The binder covers a patch of HslV, a subunit of an ATP-dependent protease, where a helix lies beside several strands and their connecting loops. The helix presents hydrophobic and acidic side chains, while the strands and loops mix hydrophobic side chains with basic ones.

Target sequence: MSYQTNPHDPVGWHGTTILCVRRGSQVAMAGDGQVSLGPTVIKGNARKVRRIGPSNNILAGFAGATADAFTLLERLESKLERYPGQLERACVELAKDWRTDRYLRRLEAMLAVADEHRSFTLTGNGDVLEPEDGLVAIGSGGNYALSAARALIDVDGLSAAEIARRAMKIAGDICVYTNYSVTLETLGEEDH

The starting binder, 63 residues in three helices: MSEDMRRDREIYERLKKRIKEEFGDGVSQEELDALAGEMVYYIHEPEDFEEALDAVREYLRNR

Here is the predicted structure of the unmutated complex.
Amino acid sequence: MSYQTNPHDPVGWHGTTILCVRRGSQVAMAGDGQVSLGPTVIKGNARKVRRIGPSNNILAGFAGATADAFTLLERLESKLERYPGQLERACVELAKDWRTDRYLRRLEAMLAVADEHRSFTLTGNGDVLEPEDGLVAIGSGGNYALSAARALIDVDGLSAAEIARRAMKIAGDICVYTNYSVTLETLGEEDH
Amino acid sequence: MSEDMRRDREIYERLKKRIKEEFGDGVSQEELDALAGEMVYYIHEPEDFEEALDAVREYLRNR
């Protein structure tokens, strides 16, 4: 037996990979499709990226126990309503609550969030981390996706969405917890 | 509240209600929350809802 459950996450196994790529004015956040209950893969077509905020202009992805995701994302939505147009401020306020609230502080999770201008990783330690290279990655295959995206970010002619798709495919090649059924949401001027 | 969050909340609450109705005291509140949370990502179309419940039933039968 190679994993443990806890009383607040009795399912225990959460295979998720999220990558957000920022290139110029384009933002793409991608998530793989794998859903598991314990050690069993149930289906491969999940949509793991959400649009949040009062104008649906913020992309969010979550790694960790998904019941925790609802609590955290609803709290973030409340901060975004309170601090409109101020993504960093909303993230800092959530991180303070996350670190100090009796219930939230036990959550072992990470959030990736982005608007048209800025991207952040949030952790339960109170971290609000902004990348210097416009790349955010979390979850089981996150480091593989991040590494691939770093190699691609300087290649001429690739949109943020194309970089994200290629990097997520590479993560799927390496990570047993990352499948190839990638869904993706975008912000910025590039329309389909 | 965003459309995605509203939809997710509605599906999540429906899943919890259905699981609780079917299993009662056979599922803890923590299990109920965790199972419903995982299955929300699964549901895109109305028919996915019953498939998600089948997966939960199988999990609970075998745990």
């Amino acid at each position: 037996m190679s994993y443990q459950t806890n009383p607040h996450d009795p399912v225990g196994w959460h295979g998720t990979t999220i990558l957000c790529v920022r290139r110029g004015s384009q933002v793409a956040m991608a998530g793989d499709g794998q859903v598991s209950l314990g050690p069993t893969v149930i289906k491969g077509n999940a949509r793991k990226v959400r649009r949040i905020g009062p104008s649906n202009n913020i992309l969010a992805g979550f790694a960790g126990a998904t019941a925790d995701a609802f609590t955290l994302l609803e709290r973030l939505e409340s901060k975004l309503e309170r601090y409109p147009g101020q993504l960093e401020r909303a993230c800092v306020e959530l991180a303070k609550d996350w670190r100090t609230d009796r219930y939230l502080r036990r959550l072992e999770a990470m959030l990736a969030v982005a608007d048209e201008h800025r991207s952040f990783t949030l952790t339960g330690n109170g971290d609000v981390l902004e990348p210097e290279d416009g790349l955010v990655a979390i979850g089981s295959g996150g480091n593989y996706a991040l590494s691939a995206a770093r190699a691609l970010i300087d290649v001429d002619g690739l949109s943020a969405a194309e970089i994200a798709r290629r990097a997520m495919k590479i993560a799927g090649d390496i990570c047993v917890y990352t499948n190839y059924s990638v869904t993706l949401e975008t912000l910025g001027e590039e329309d389909h | 509240m965003s459309e995605d969050m509203r939809r997710d909340r509605e599906i999540y609450e429906r899943l919890k209600k259905r699981i609780k109705e079917e299993f009662g005291d056979g599922v803890s509140q923590e299990e109920l929350d965790a199972l419903a949370g995982e299955m929300v990502y699964y549901i895109h179309e109305p028919e996915d809802f019953e498939e998600a419940l089948d997966a939960v039933r199988e999990y609970l039968r075998n745990r």

Every structure and change in binding described here comes from computation on predicted interfaces, and none is measured. Each round makes one or more swaps in the reference, meaning the best binder so far.

## Round 1: Met5 to Lys

Met5, in the binder's first helix, rests against the target's Ile52, Leu73 and Glu74. In the Lys variant, predicted recognition of the target is poorer, so the starting design remains the reference. The variant cannot be placed reliably on HslV. A likely reason is that the hydrophobic surface of target Ile52 and Leu73 accommodates a charge poorly.

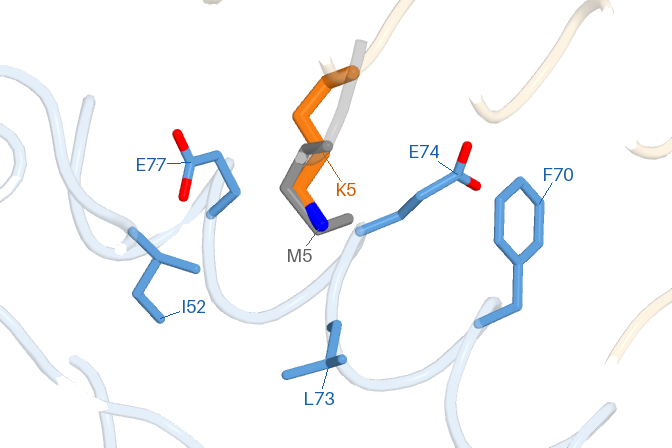
Met5 to Lys beside target Ile52, Leu73 and Glu74, with the old side chain gray, the new one orange and target residues blue. Dashes in these pictures mark polar contacts in a single prediction; some don't hold up in repeat predictions, and the text doesn't count them.

## Round 2: Asp4 to Trp, Glu31 to Gly

Binder Asp4 touches target Arg50 and hydrogen-bonds to the backbone of target Arg51; Glu31, in the binder's second helix, touches target Pro10. The variant is predicted to bind less strongly than the reference and is dropped. Its position on the target is uncertain. Trp may be too bulky for a site suited to a small acid, or flexible Gly may loosen its helix.

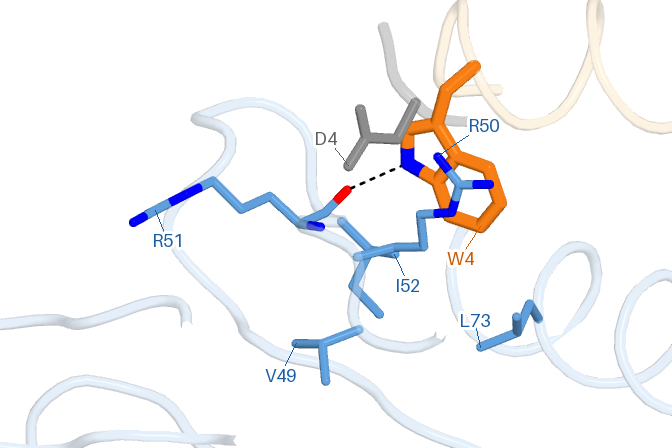
Asp4 to Trp, with target Arg50, Arg51 and Ile52.

## Round 3: Asp4 to Glu, Val56 to Ile

Binder Asp4 meets target Arg50 and Arg51, while Val56, in the binder's third helix, grazes target Leu37. The prediction flags a possible no-op for affinity, and the reference stays. Glu4 keeps the old contacts and adds a salt bridge to target Arg47; Ile56 remains peripheral. Exposed salt bridges often earn little, because water already satisfies both charges, which may apply here.

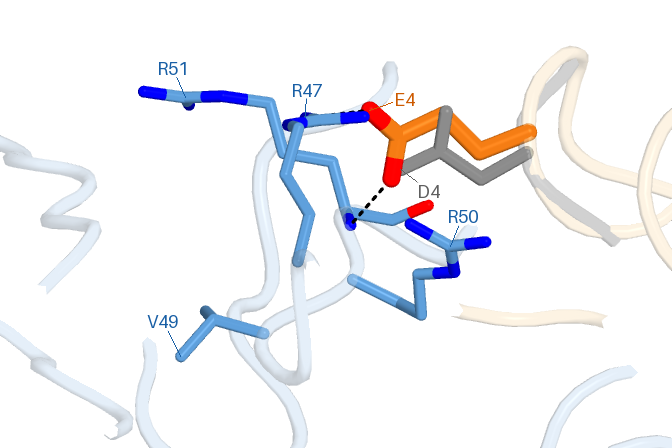
Asp4 to Glu, with target Arg47, Arg50 and Arg51.

## Round 4: Ala34 to Phe

Ala34, in the binder's second helix, lies against target Pro10 and Val11. With Phe here, modelled recognition is better, and this variant becomes the reference. The ring only brushes target Asp9, Leu37 and Ala67, and nearby contacts with target Pro10 and Val11 fall away. However, binder Glu38 gains hydrogen bonds to the backbone of target Thr66 and Ala67, and binder Tyr41 reaches target Phe62. The benefit may be indirect, through a reseating of the helix.

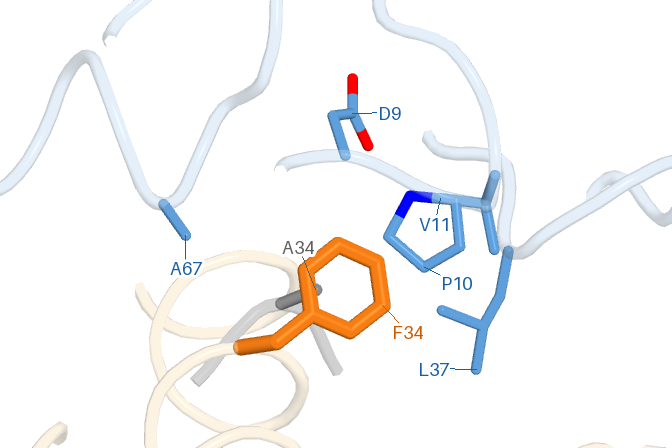
Ala34 to Phe, with target Pro10, Val11, Leu37 and Ala67.

## Round 5: Ser2 to Ala

Ser2, in the binder's opening loop, touches target Ile52 and hydrogen-bonds with target Glu77 and the backbone of target Arg51. The variant is expected to bind less strongly than the reference, so Ser stays. Ala2 still touches Ile52 and forms a backbone hydrogen bond with target Gly53, but the original bonds disappear. The serine hydroxyl probably helps pin this end of the binder.

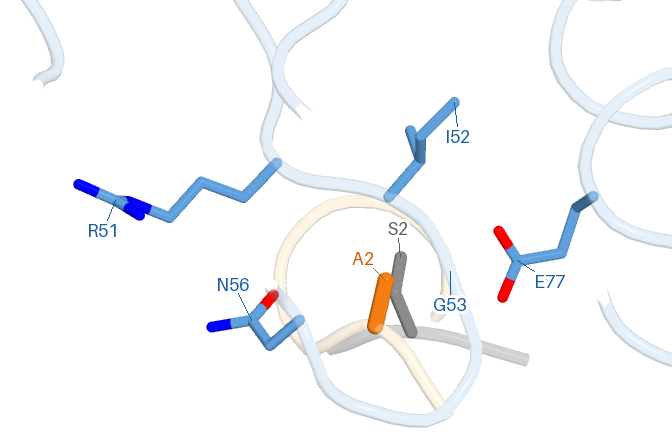
Ser2 to Ala, with target Arg51, Ile52, Gly53 and Glu77.

## Round 6: Glu3 to Ser, Arg9 to Met, Glu38 to Ile, Tyr41 to Thr

In the binder's first helix, Glu3 skims target Asn56, and Arg9 meets target Phe70 and Glu74. In its second, Glu38 engages target Leu37, Thr66 and Ala67, while Tyr41 nestles among target Arg50, Phe62, Thr66 and Phe70. The prediction flags a possible large affinity loss, and nothing is kept.

Met9 loses the salt bridge to target Glu74, and Ile38 has no polar side chain to bond with the target backbone. Thr41 retains a backbone bond to target Arg47 but gives up the ring's packing. Any of these losses could contribute.

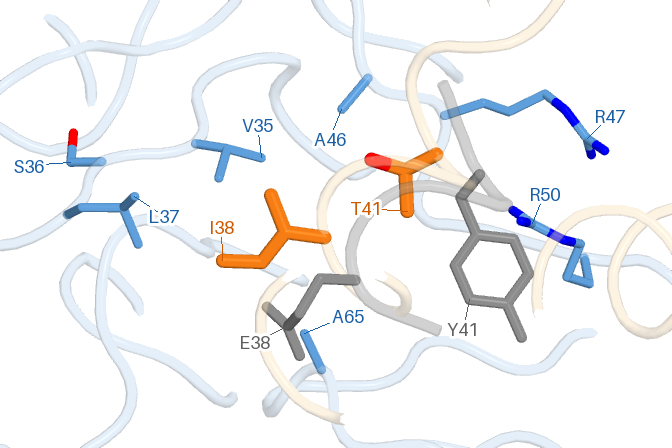
Tyr41 to Thr and Glu38 to Ile, with target Val35, Leu37, Ala46, Arg47 and Arg50.

## Round 7: Tyr12 to Phe, Met39 to Leu

Tyr12, in the binder's first helix, leans on target Phe70; Met39, in its second, touches target Ile42. Computed recognition is better in this variant, and both swaps enter the reference. Phe12 keeps its partner, Leu39 makes only slight contact, and binder His44 picks up target Ala46. A less polar ring may suit target Phe70, but the contacts do not clearly explain the gain, and neither swap is tested alone.

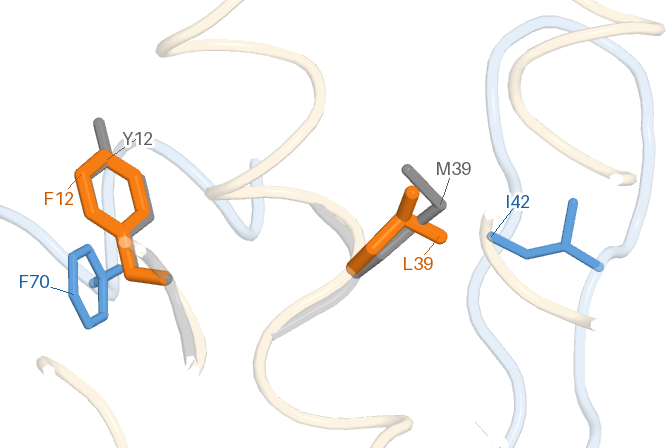
Met39 to Leu and Tyr12 to Phe, with target Ile42 and Phe70.

## Round 8: Asp4 to Glu, Met5 to Arg, Phe34 to Ala, Tyr41 to Phe

Binder Asp4 now pairs with target Arg50, and binder Met5 covers target Ile52, Leu73, Glu74 and Glu77. On the second helix, Phe34 touches target Leu37, and Tyr41 keeps its niche beside target Phe62 and Phe70. The variant is predicted to bind far less strongly than the reference and is discarded.

Glu4 behaves much like Asp. Arg5 forms a salt bridge with target Glu74 but leaves Leu73, Ala34 returns to target Pro10 and Val11, and Phe41 loses target Phe62 and Phe70. Undoing round 4 plausibly adds to the cost of thinner packing elsewhere.

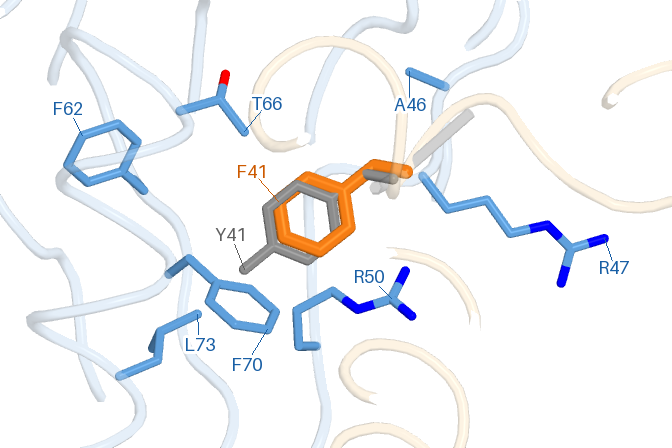
Tyr41 to Phe, with target Arg47, Arg50, Phe62, Thr66 and Phe70.

## Round 9: Phe12 to Val, Glu51 to Lys

Binder Phe12 sits against target Phe70, and Glu51, in the binder's third helix, lightly contacts target Lys43. A possible large loss of computed affinity is flagged, so the reference stands. Val12 still touches Phe70, while Lys51 has no lasting partner. Val offers less surface and favors helices less, and Lys may repel target Lys43; either could be responsible.

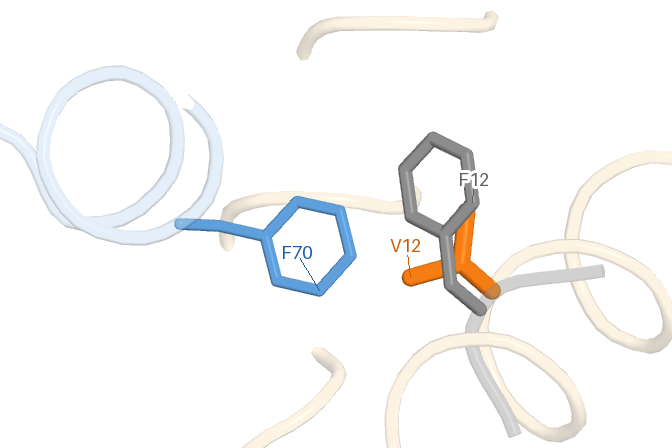
Phe12 to Val, with target Phe70.

## Round 10: Ile11 to Val

Ile11, in the binder's first helix, makes no persistent contact with HslV. In the Val variant, predicted recognition is intact but about the same, and the reference is unchanged. Val11 also stays clear of the target, which probably explains why trimming a carbon matters so little.

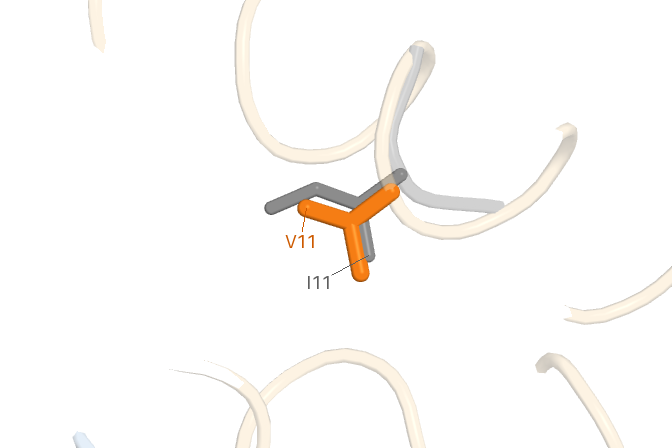
Ile11 to Val, with no target residue near enough to draw.

## Round 11: Asp8 to Gln, Leu39 to Trp

Asp8, in the binder's first helix, forms a salt bridge with target Arg50, and binder Leu39 grazes target Ile42. The variant is modelled to bind far less strongly than the reference and is set aside. No dependable bound arrangement emerges. Neutralizing the acid may weaken the hold on Arg50, or the large Trp ring may crowd the interface.

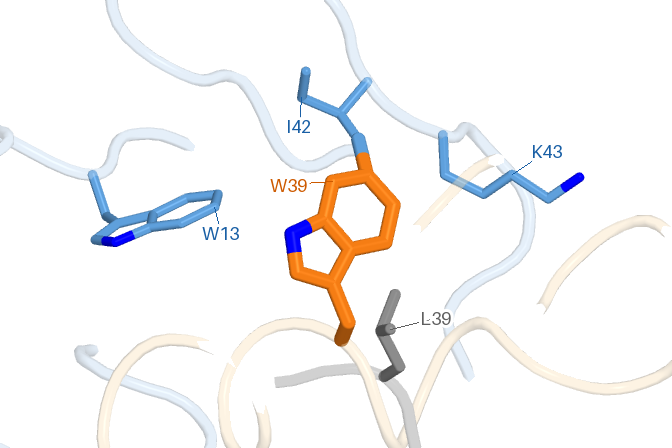
Leu39 to Trp, with target Trp13, Ile42 and Lys43.

## Round 12: Asp4 to Glu, Met5 to Arg, Gly37 to Ala, His44 to Asp

Binder Asp4 and Met5 start with the partners described in round 8. Gly37, in the second helix, skims target Thr66 and Ala67, and His44, in the following loop, lies along target Asn45, Ala46 and Arg47. The prediction flags a possible steep drop in affinity, and the swaps are left behind.

Glu4 adds a salt bridge to target Arg47, Asp44 pairs with target Lys43, and Ala37 meets target Ala67 and Phe70. Yet Arg5 touches only target Glu77, and binder Tyr41 loses its backbone bond. New charge pairs seem unable to replace that close fit.

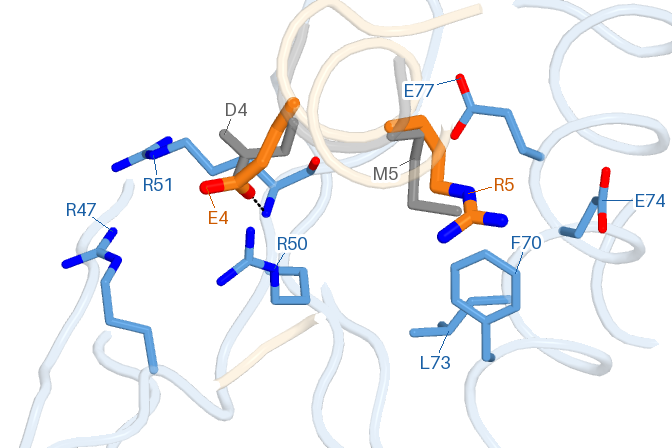
Met5 to Arg and Asp4 to Glu, with target Arg47, Arg50, Leu73 and Glu77.

## Round 13: Ser2 to Thr, Phe34 to Leu

Binder Ser2 hydrogen-bonds with target Arg51 and Glu77, and binder Phe34 rests on target Leu37. Predicted recognition is far poorer in this variant, so neither swap survives. Thr2 touches target Ile52 and Gly53 without those bonds, and Leu34 shifts to target Trp13. A hydroxyl alone may be insufficient if branching misplaces it, and Leu may seat the helix differently from Phe.

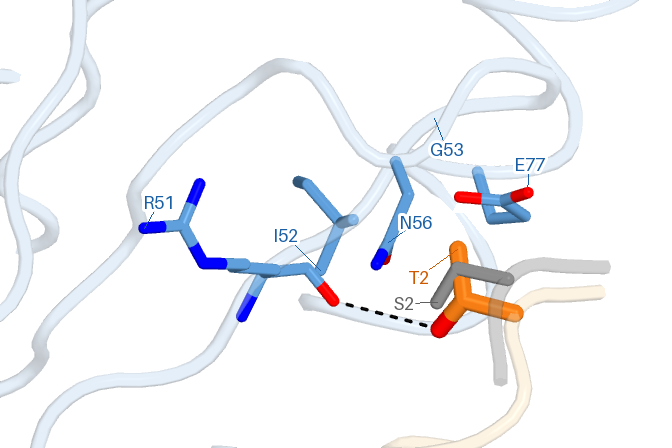
Ser2 to Thr, with target Arg51, Ile52, Gly53 and Glu77.

## Round 14: Ile11 to Val, Ala36 to Gly, Ile43 to Val, Asp48 to Met

Binder Ile11, Ala36 in the second helix and Ile43 in the next loop have no regular target partners. Asp48, in the third helix, forms a salt bridge with target Lys43. The variant is predicted to bind more strongly than the reference and replaces it.

Met48 gives up the bridge and merely brushes target Asn45, while the other new residues remain out of contact. These contacts do not explain the gain. Ile11 to Val makes little difference alone, so the other swaps may subtly adjust the binder's shape.

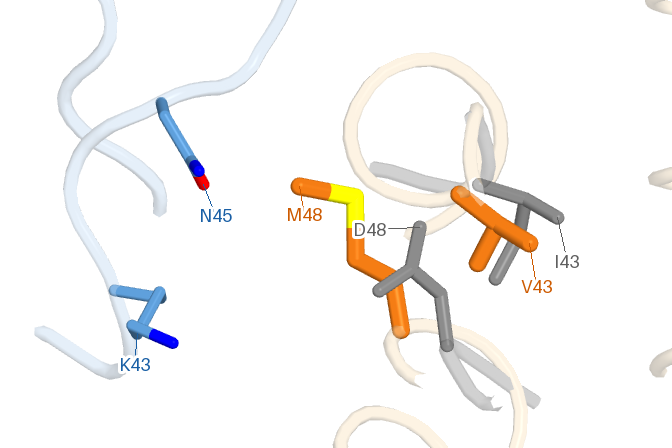
Asp48 to Met and Ile43 to Val, with target Lys43 and Asn45.

## Round 15: Arg9 to Trp, Val40 to Met

Binder Arg9 and Val40, the latter in the second helix, both touch target Phe70, and Arg9 also pairs with target Glu74. The flag here is a possible large loss of modelled affinity, and the reference holds. Both replacements still reach Phe70, and Met40 adds target Thr66, but the salt bridge vanishes and binder Glu38 loses its packing against Thr66. Lost charge pairing and crowding are both plausible causes.

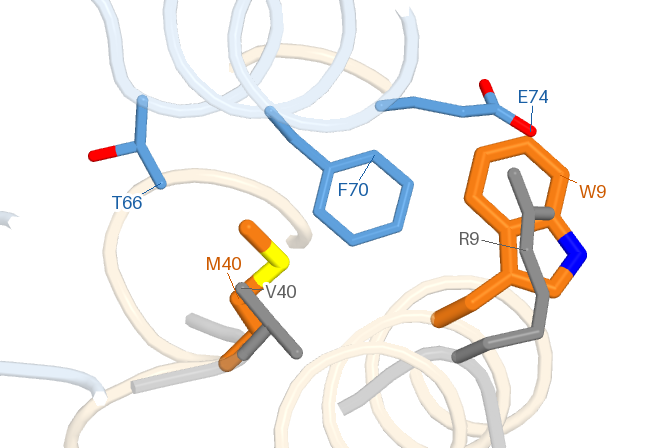
Val40 to Met and Arg9 to Trp, with target Thr66, Phe70 and Glu74.

## Round 16: Val40 to Thr

Binder Val40 presses against target Phe70. With Thr in its place, computed recognition is poorer, and Val is retained. Thr40 has nearly the same shape and still touches the ring, so the likely cost is putting a hydroxyl against a nonpolar surface.

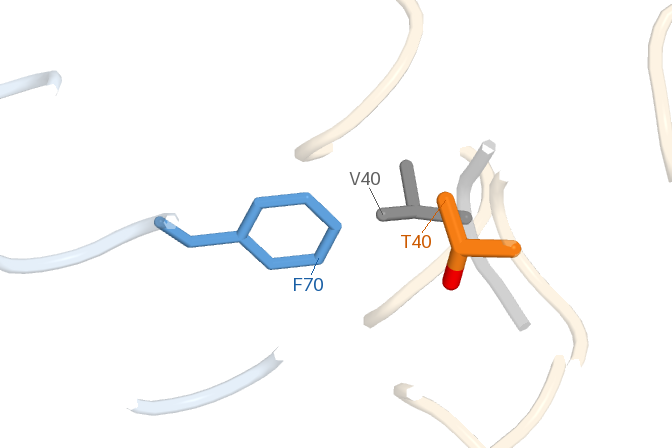
Val40 to Thr, with target Phe70.

## What the predictions favor

The best design comes from round 14 and is predicted to bind far better than the start. It carries Ile11 to Val, Tyr12 to Phe, Ala34 to Phe, Ala36 to Gly, Met39 to Leu, Ile43 to Val and Asp48 to Met.

Final sequence: MSEDMRRDREVFERLKKRIKEEFGDGVSQEELDFLGGELVYYVHEPEMFEEALDAVREYLRNR

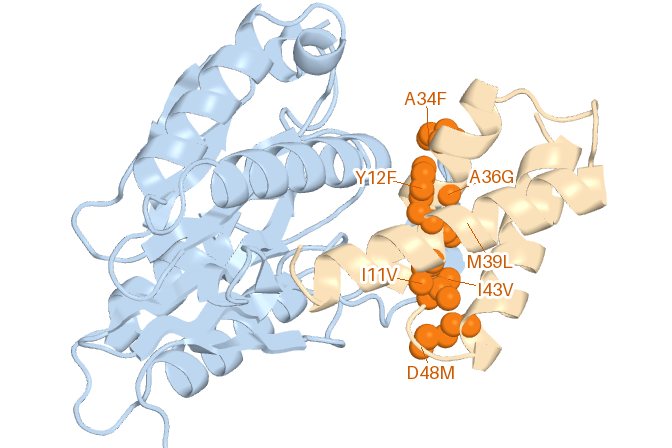
The final complex, with the target pale blue, the binder pale orange and side chains that differ from the start as orange spheres.

Against the target's hydrophobic surface, the predictions favor nonpolar binder side chains: Met5 beside target Ile52 and Leu73, and Phe12 and Val40 around target Phe70. They also favor Phe at binder position 34, apparently for how it seats Glu38 against the target backbone and the Tyr41 ring beside target Phe62.

Around this center, they favor well-placed polar groups on the binder: Ser2 at the backbone of target Arg51, acids at positions 4 and 8 near target Arg50, Arg9 opposite target Glu74, and His44 along the target loop. Single swaps support the preferences at positions 2, 5, 34 and 40; the others rest on contacts and combined swaps.

The predictions argue against a positive charge at binder position 5, a polar group at 40 and removing the hydroxyl at 2. More tentatively, they discourage shrinking the rings at 12 and 41, putting Trp at 4, 9 or 39, and trading close packing for extra salt bridges.